A Minibinder Against a DUF6950 Domain-Containing Protein

An arginine on an exposed helix gives this site its character. It is positively charged and can hydrogen-bond, yet its side chain is also flat enough to lie against an aromatic ring. It belongs to a DUF6950 domain-containing protein from Rhodobacterales, the target of the 78-residue minibinder studied here. Every structure and every outcome below is computed; none of these binders has been made or measured.

Target: MVMALVDQVYLRPFEWGHSDCCTRACDVFRALHGVDPMAPLRGRYDGPVGAARLIRSYGGWQAMCATLAARAGLIDGVAASGAALGLVQNGPRDFALGIAVAGGWALPVDCGVVIAPDVVNSWGLNG

Starting design: GNPPVETLDGPESEEELRNAIKDFAEEYNVEVDIDEALEKLKEKVDEVVGGKKEEAYVYFYIKDGKLEMEVESVSEAQ

Here is the predicted structure of the unmutated complex.
Amino acid sequence: MVMALVDQVYLRPFEWGHSDCCTRACDVFRALHGVDPMAPLRGRYDGPVGAARLIRSYGGWQAMCATLAARAGLIDGVAASGAALGLVQNGPRDFALGIAVAGGWALPVDCGVVIAPDVVNSWGLNG
Amino acid sequence: GNPPVETLDGPESEEELRNAIKDFAEEYNVEVDIDEALEKLKEKVDEVVGGKKEEAYVYFYIKDGKLEMEVESVSEAQ
């Protein structure tokens, strides 16, 4: 069930602020849990520079995601279960949000989904 | 994830700008003429700051398979 929803959401056409590496995981999270960490930011940027400005204004990717998760009332440091939300780092400046699934964290990629083994931070409704 | 984006803070030496372009292009496997890109970047930085005493943000990203570069002053970004 979770992977079917992930596949449906992650395959939508890419659009900054509406269907991107942050909003996609939060679409799934919202559908499953009724809580949307990205609610304050949806539609607030429309390109890569706008996204970069937002991330910088929070003090970086980790700070931004922690702030959004805290505002949404999420608990940090949760295990890869219960469709938890996780921040994956694939390079020095290459981050994305993923959803906990069997085998790790589901991330959007061009034309599909990849399962990452680890996250730098994770969040959920229950510890 | 999202298409790659890289941000550089403040004025950089020519060597630092060249290395940033080169590192971005290598990391994301983008074909680029480094010397040509550097000259364009230097022009963009000069347009934004010129001889002024302000810093600039430099953004790298990929559009249509090509390296794109944008520059904005720190004061305008805030």

The arginine is the target's Arg56. In the starting model, three binder residues meet it: Tyr57 and Tyr59 on the second strand, and Glu72 on the third. Glu72 also pairs with the target's Arg53. Tyr59 and Tyr61 cover the nonpolar Val49 nearby. At the other end of the site, the binder's N-terminal loop, with Asn2 and Pro3, lies against the target's Phe14 and Trp16, while Glu6 pairs with the target's Arg93. Each design below edits the best one so far, called the incumbent.

1. The first design carries two edits, asparagine in place of Glu27 and aspartate in place of Glu72. Glu27, on the binder's first helix, only grazes the target's Pro92; Glu72 forms salt bridges with Arg53 and Arg56. Once both edits are introduced, the binder is predicted to become neither a tighter nor a weaker binder, and the incumbent stays. Asn27 has no lasting contact with the target, and Asp72 keeps only the salt bridge with Arg53. Aspartate has the same charge but a shorter side chain, which may be why one partner is lost.

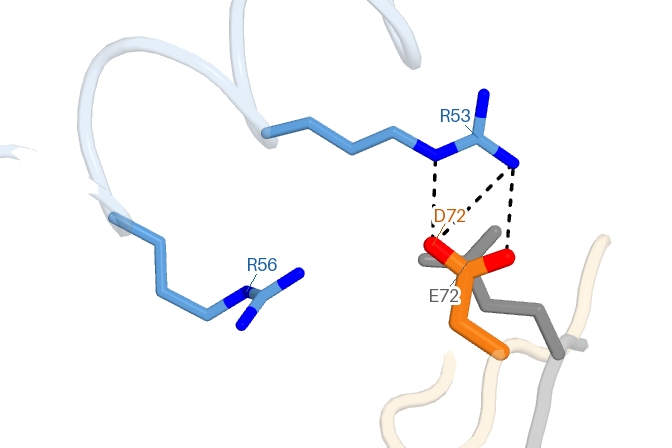
Aspartate in place of Glu72, with the old side chain in gray, the new one in orange, and the target's Arg53 and Arg56 in blue. These views use one predicted model apiece and draw its polar contacts as dashes; the text follows the consensus of the predictions, so the two can differ.

2. The next design pairs phenylalanine in place of Tyr59 with glutamine in place of Glu72. Tyr59 packs against the target's Val49, Ala52 and Arg56 and hydrogen-bonds to Arg56; Glu72 holds its two salt bridges. What this pair of edits does to predicted binding is weaken it severely, and neither edit is kept. The model finds no reliable placement for the changed binder, so its new contacts cannot be read. Both edits remove polar or charged groups that face arginines, which probably matters, but the design cannot show which loss counts more.

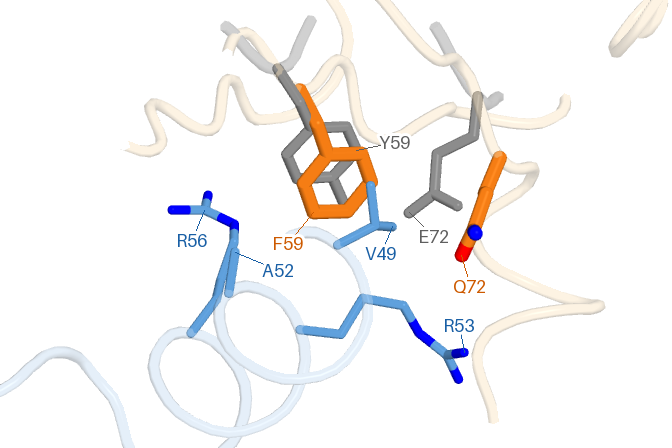
Phenylalanine in place of Tyr59 and glutamine in place of Glu72, shown with the target's Val49, Ala52, Arg53 and Arg56.

3. Here the edit is leucine in place of Glu70, a third-strand residue that rests against the target's Val49. Introducing it into the binder is predicted to decrease affinity for the target, and the incumbent stands. Again the modelled placement is too uncertain to read. Leucine should suit a valine neighbor, so the known contact does not explain the result; losing a negative charge close to an arginine-rich surface is one possibility.

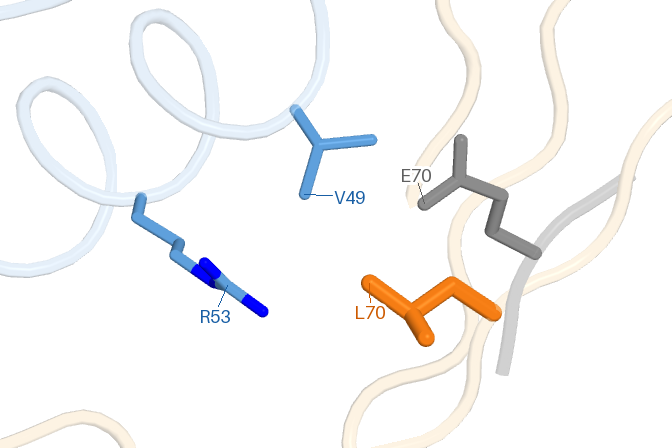
Leucine in place of Glu70, shown with the target's Val49 and Arg53.

4. This design combines threonine in place of Pro3 with leucine in place of Glu27. Pro3, in the N-terminal loop, packs against the target's Phe14 and Trp16, while Glu27 makes only its slight contact with Pro92. Once the two edits are introduced, the binder is expected to become a far weaker binder, and both are dropped. No trustworthy pose emerges. Threonine is more polar than proline and may suit the two aromatic residues less well, but the leucine could share the blame.

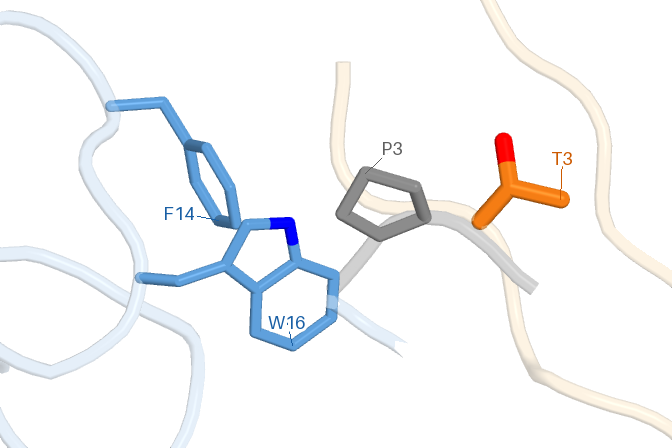
Threonine in place of Pro3, shown with the target's Phe14 and Trp16.

5. Two edits on the first helix come next, glutamate in place of Asp23 and histidine in place of Glu27. Asp23 has no steady contact with the target, and Glu27 has only the faint one with Pro92. What these edits do to predicted binding is strengthen it, and both are carried forward in a new incumbent. His27 hydrogen-bonds to the target's Asp94 and to the backbone of Asn90, Glu23 lightly touches Arg93, and the binder's Tyr28 now packs against Asp94. Histidine, unlike glutamate, does not set a negative charge against Asp94, which may help; the two edits' shares remain unseparated.

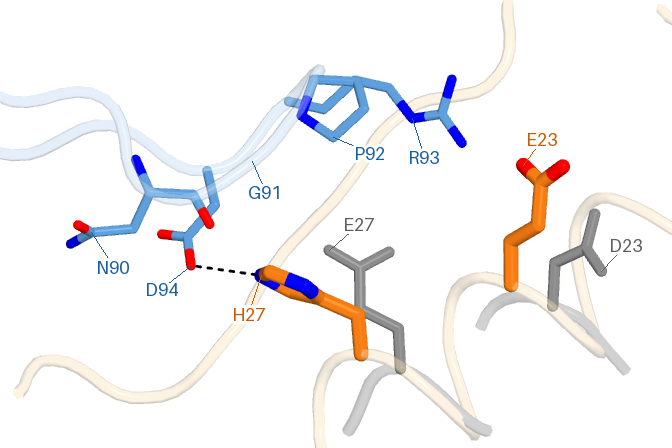
Histidine in place of Glu27 and glutamate in place of Asp23, shown with the target's Asn90, Gly91, Pro92, Arg93 and Asp94.

6. The edit is phenylalanine in place of Tyr57, which lies on the second strand and packs against the target's Arg56. Introducing it into the binder is predicted to leave affinity for the target unchanged, and the incumbent keeps its tyrosine. Phe57 still packs against Arg56. The aromatic ring, common to both residues, seems to supply most of what this position needs.

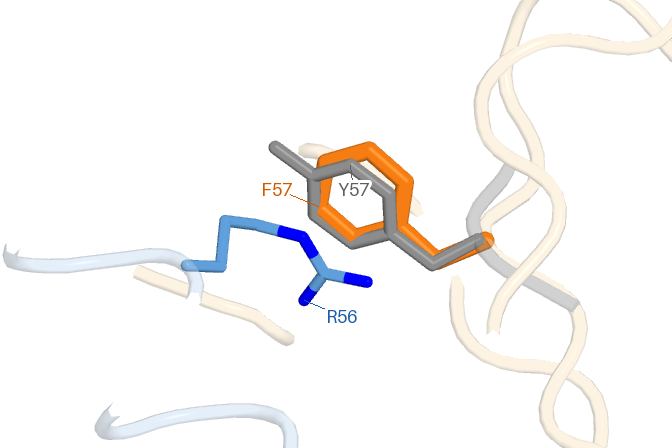
Phenylalanine in place of Tyr57, shown with the target's Arg56.

7. This design has tyrosine in place of Glu6. On the first strand, Glu6 both packs against the target's Arg93 and forms a salt bridge with it. Once the edit is introduced, the binder is predicted to become a tighter binder, and Tyr6 is carried forward. It packs against Arg93 without the salt bridge. Elsewhere, Asn2 loses its contact with the target's Asp20, His27 its hydrogen bond to the backbone of Asn90, and Tyr28 its packing on Asp94. The contact changes therefore do not account for the gain, although an aromatic ring is a reasonable partner for an arginine side chain.

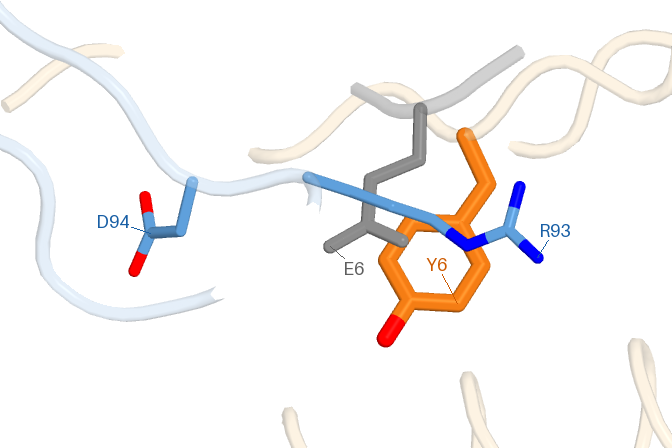
Tyrosine in place of Glu6, shown with the target's Arg93 and Asp94.

8. Valine takes the place of Tyr61, a second-strand residue that packs against the target's Pro48 and Val49. What this edit does to predicted binding is weaken it greatly, and Tyr61 is retained. The changed binder has no dependable modelled placement. Valine is nonpolar but much smaller than tyrosine, so it probably covers too little of this surface.

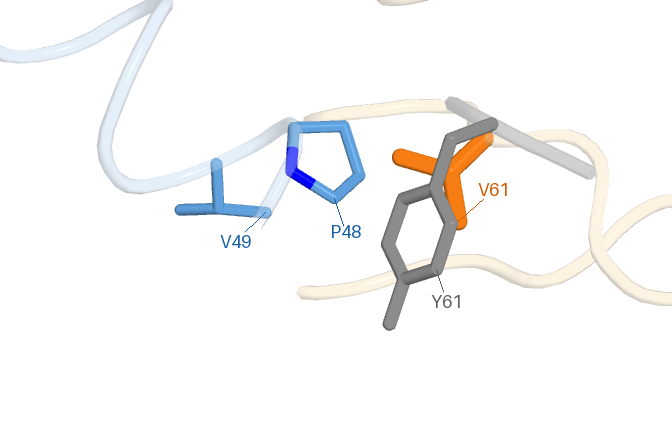
Valine in place of Tyr61, shown with the target's Pro48 and Val49.

9. The edit is glutamine in place of Leu8, whose contact with the target's Arg93 is marginal. Introducing it into the binder is predicted to decrease affinity for the target by a large margin, and the incumbent is unchanged. Gln8 touches Arg93 just as lightly. The larger changes lie elsewhere: Asp9 loses a salt bridge with Arg56 and Glu23 one with Arg93, while Val5 gains packing on Ala52. The lost charge pairs may contribute, though they may not explain so large a drop.

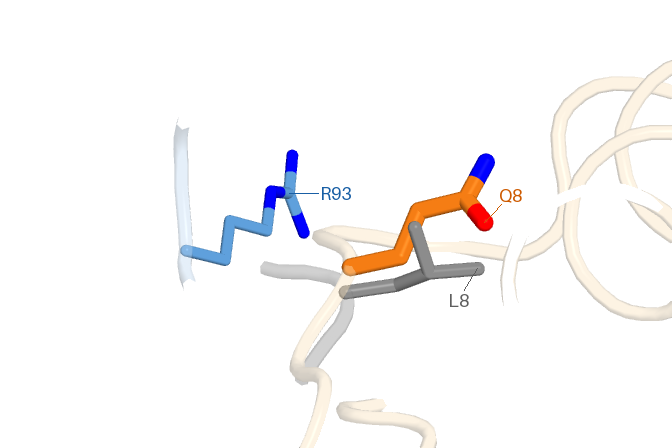
Glutamine in place of Leu8, shown with the target's Arg93.

10. Asparagine replaces Gly1, the first residue of the binder, whose backbone hydrogen-bonds to the backbone of the target's Pro108. Once the edit is introduced, the binder is predicted to become a weaker binder, and Gly1 remains. Asn1 keeps the backbone bond and adds a hydrogen bond to Asn90. The visible contacts do not explain the loss.

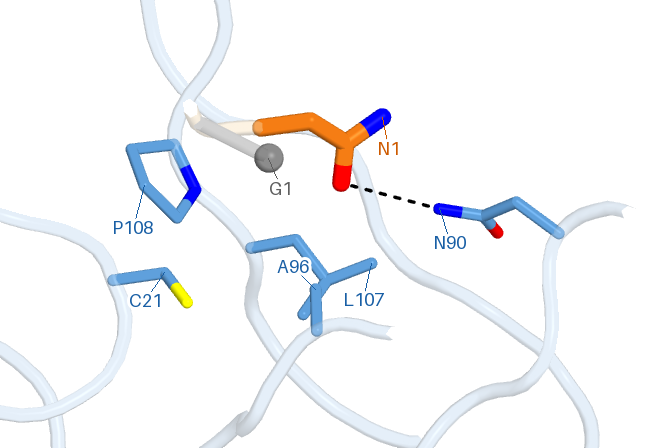
Asparagine in place of Gly1, shown with the target's Cys21, Asn90, Ala96, Leu107 and Pro108.

11. This design has tyrosine in place of Thr7, a first-strand residue whose backbone hydrogen-bonds to the target's Arg93. What the edit does to predicted binding is strengthen it, and Tyr7 joins the incumbent. Its side chain packs against Ala52, Ile55 and Arg56, though the backbone bond is no longer seen. Glu23 now packs on Pro92, and His27 and Tyr28 on Asp94; in exchange, Val5 loses Trp16, Asp9 its salt bridge with Arg56, and Tyr59 its packing on Arg56. The likely benefit is a large aromatic side chain covering nonpolar surface that threonine does not reach.

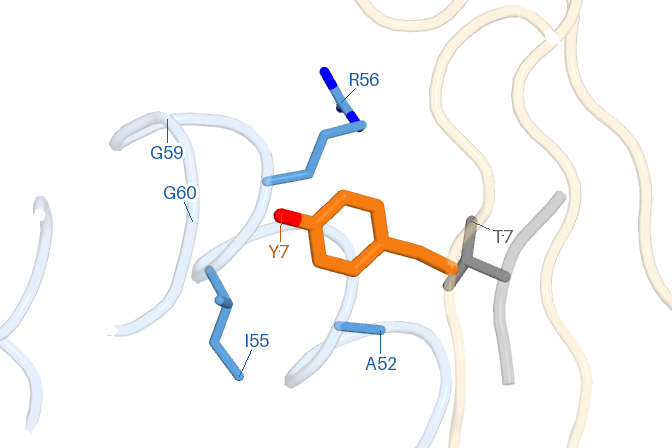
Tyrosine in place of Thr7, shown with the target's Ala52, Ile55, Arg56, Gly59 and Gly60.

12. Lysine takes the place of Pro3, which still packs against Phe14 and Trp16. Introducing it into the binder is predicted to decrease affinity for the target sharply, and Pro3 stays. Lys3 touches the same two aromatic residues, but Gly1 loses its backbone bond to Pro108 and Asn2 its packing on Phe14 and Trp16. Val5 gains contacts with Trp16, Ala51 and Ala52. The disturbed neighbors probably cost more than these contacts return.

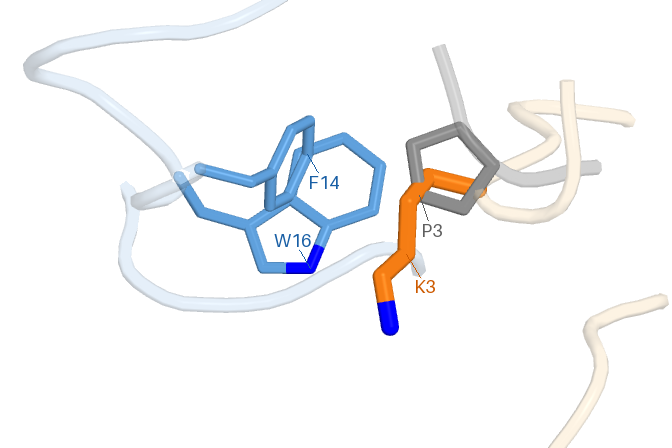
Lysine in place of Pro3, shown with the target's Phe14 and Trp16.

13. The edit is leucine in place of Lys42, on the binder's second helix and without steady contact with the target. Once it is introduced, the binder is expected to become a much weaker binder, and Lys42 is kept. Leu42 makes no steady contact either, so the interface offers no explanation.

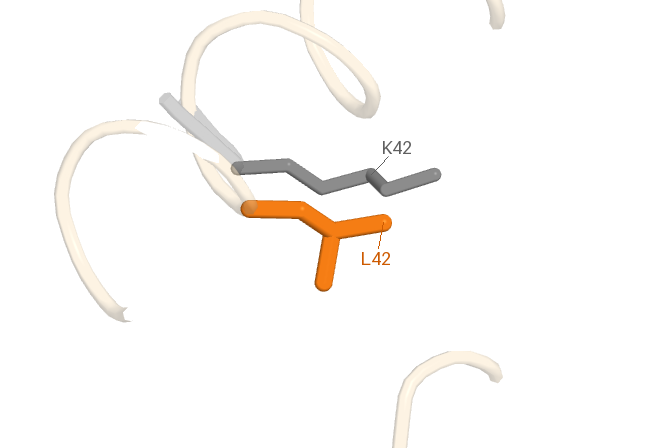
Leucine in place of Lys42, with no target residue close enough to be drawn.

14. Arginine replaces Asn29, a loop residue that also lacks steady contact with the target. What this edit does to predicted binding is leave it as is, and the incumbent continues with Asn29. Arg29 makes no steady contact, in keeping with the flat result.

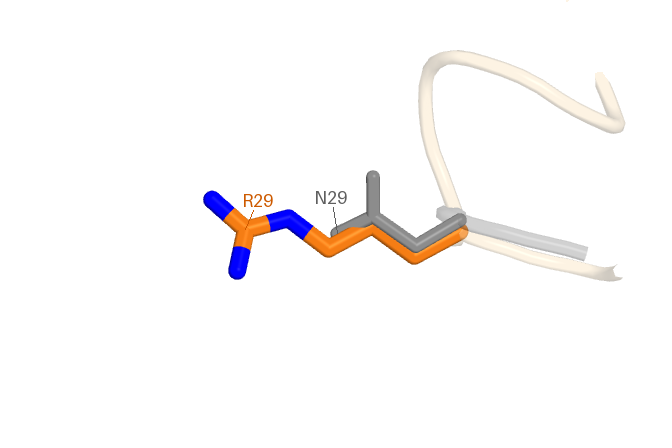
Arginine in place of Asn29, with no target residue close enough to be drawn.

15. Lysine takes the place of Tyr59, which in the incumbent packs against Val49, Ala52 and Arg53 and hydrogen-bonds to Arg56. Introducing it into the binder is predicted to decrease affinity for the target by a wide margin, and Tyr59 is retained. The model gives no reliable pose. Lysine brings a positive charge to a surface that already holds two arginines, so repulsion is a likely part of the cost.

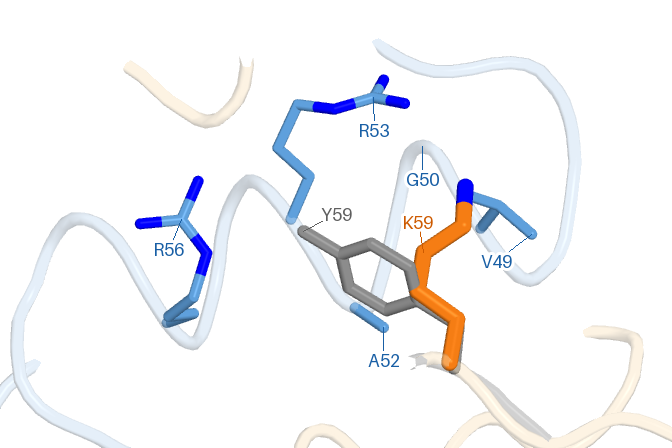
Lysine in place of Tyr59, with the variant laid onto the earlier design's pose and the target's Val49, Gly50, Ala52, Arg53 and Arg56 drawn.

16. The edit is tyrosine in place of Pro3, the loop residue resting on Phe14 and Trp16. Once it is introduced, the binder is predicted to become a weaker binder, and the proline stays. Yet Tyr3 packs against Trp16, Asp20, Cys21, Tyr45, Ala51, Ile55 and Trp61, and hydrogen-bonds to Asp20 and Tyr45. Pro4 gains Trp16 and Val5 gains Ala52, while Gly1 loses its bond to Pro108 and Asn2 its packing on Phe14 and Trp16. The bulkier side chain seems to make its own contacts at the expense of its neighbors'.

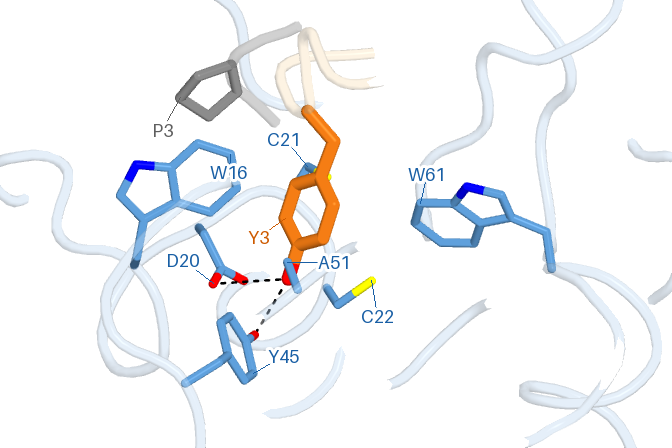
Tyrosine in place of Pro3, with the old binder laid onto the new pose and the target's Trp16, Asp20, Cys21, Cys22, Tyr45, Ala51 and Trp61 drawn.

17. This design joins leucine in place of Pro3 with leucine in place of Tyr61. Pro3 packs on Phe14 and Trp16, and Tyr61 on Pro48 and Val49. What the two edits do to predicted binding is weaken it severely, and neither is adopted. Leu3 packs against Trp16, Cys21 and Trp61, but Leu61 only skims Pro48 and Val49. Asn2 loses its packing on Phe14 and Trp16 and its hydrogen bond to the backbone of Cys21. Leucine lacks tyrosine's aromatic ring, a plausible handicap at position 61, but the two edits cannot be judged apart.

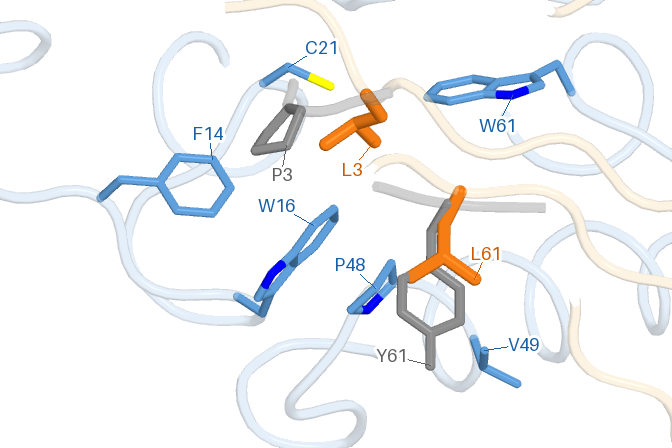
Leucine in place of Pro3 and leucine in place of Tyr61, shown with the target's Phe14, Trp16, Cys21, Pro48, Val49 and Trp61.

The best design overall is the incumbent that emerged with Tyr7. It differs from the start by tyrosine in place of Glu6, tyrosine in place of Thr7, glutamate in place of Asp23 and histidine in place of Glu27, and it is predicted to bind far more tightly than the start.

Final design: GNPPVYYLDGPESEEELRNAIKEFAEHYNVEVDIDEALEKLKEKVDEVVGGKKEEAYVYFYIKDGKLEMEVESVSEAQ

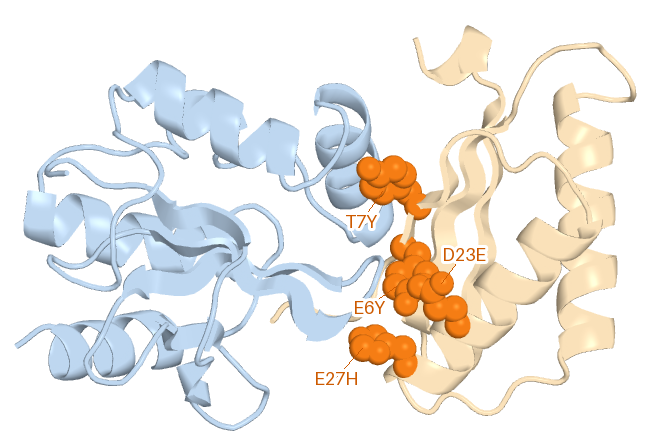
The whole final complex, with the target in pale blue, the binder in pale orange, and the side chains that differ from the start as orange spheres.

What this target wants from a binder, as far as the predictions show, is aromatic cover over its arginine-bearing helix, with negative charge beside it. They favor tyrosine at positions 6, 7, 59 and 61, and an aromatic residue at 57, where phenylalanine serves about as well. Lysine at 59 and valine at 61 are best avoided. Glutamate is favored over leucine at 70. At 72 it pairs with both arginines; aspartate appears tolerable and glutamine doubtful, though each was tried only alongside another edit.

In the N-terminal loop, the predictions favor a compact proline at 3, which leaves Asn2 and Gly1 in place. Lysine and tyrosine there are each predicted to cost affinity, and threonine and leucine appear only in weakened pairs. Glycine is preferred to asparagine at position 1. On the first helix, histidine at 27 with glutamate at 23 suits Asp94 and Arg93, a benefit credited to the pair. Leu8 and Lys42 are best left alone despite their slight or absent contacts, whereas position 29 seems indifferent to arginine. The broader caution is that adding contacts at one residue is not enough if its neighbors lose theirs.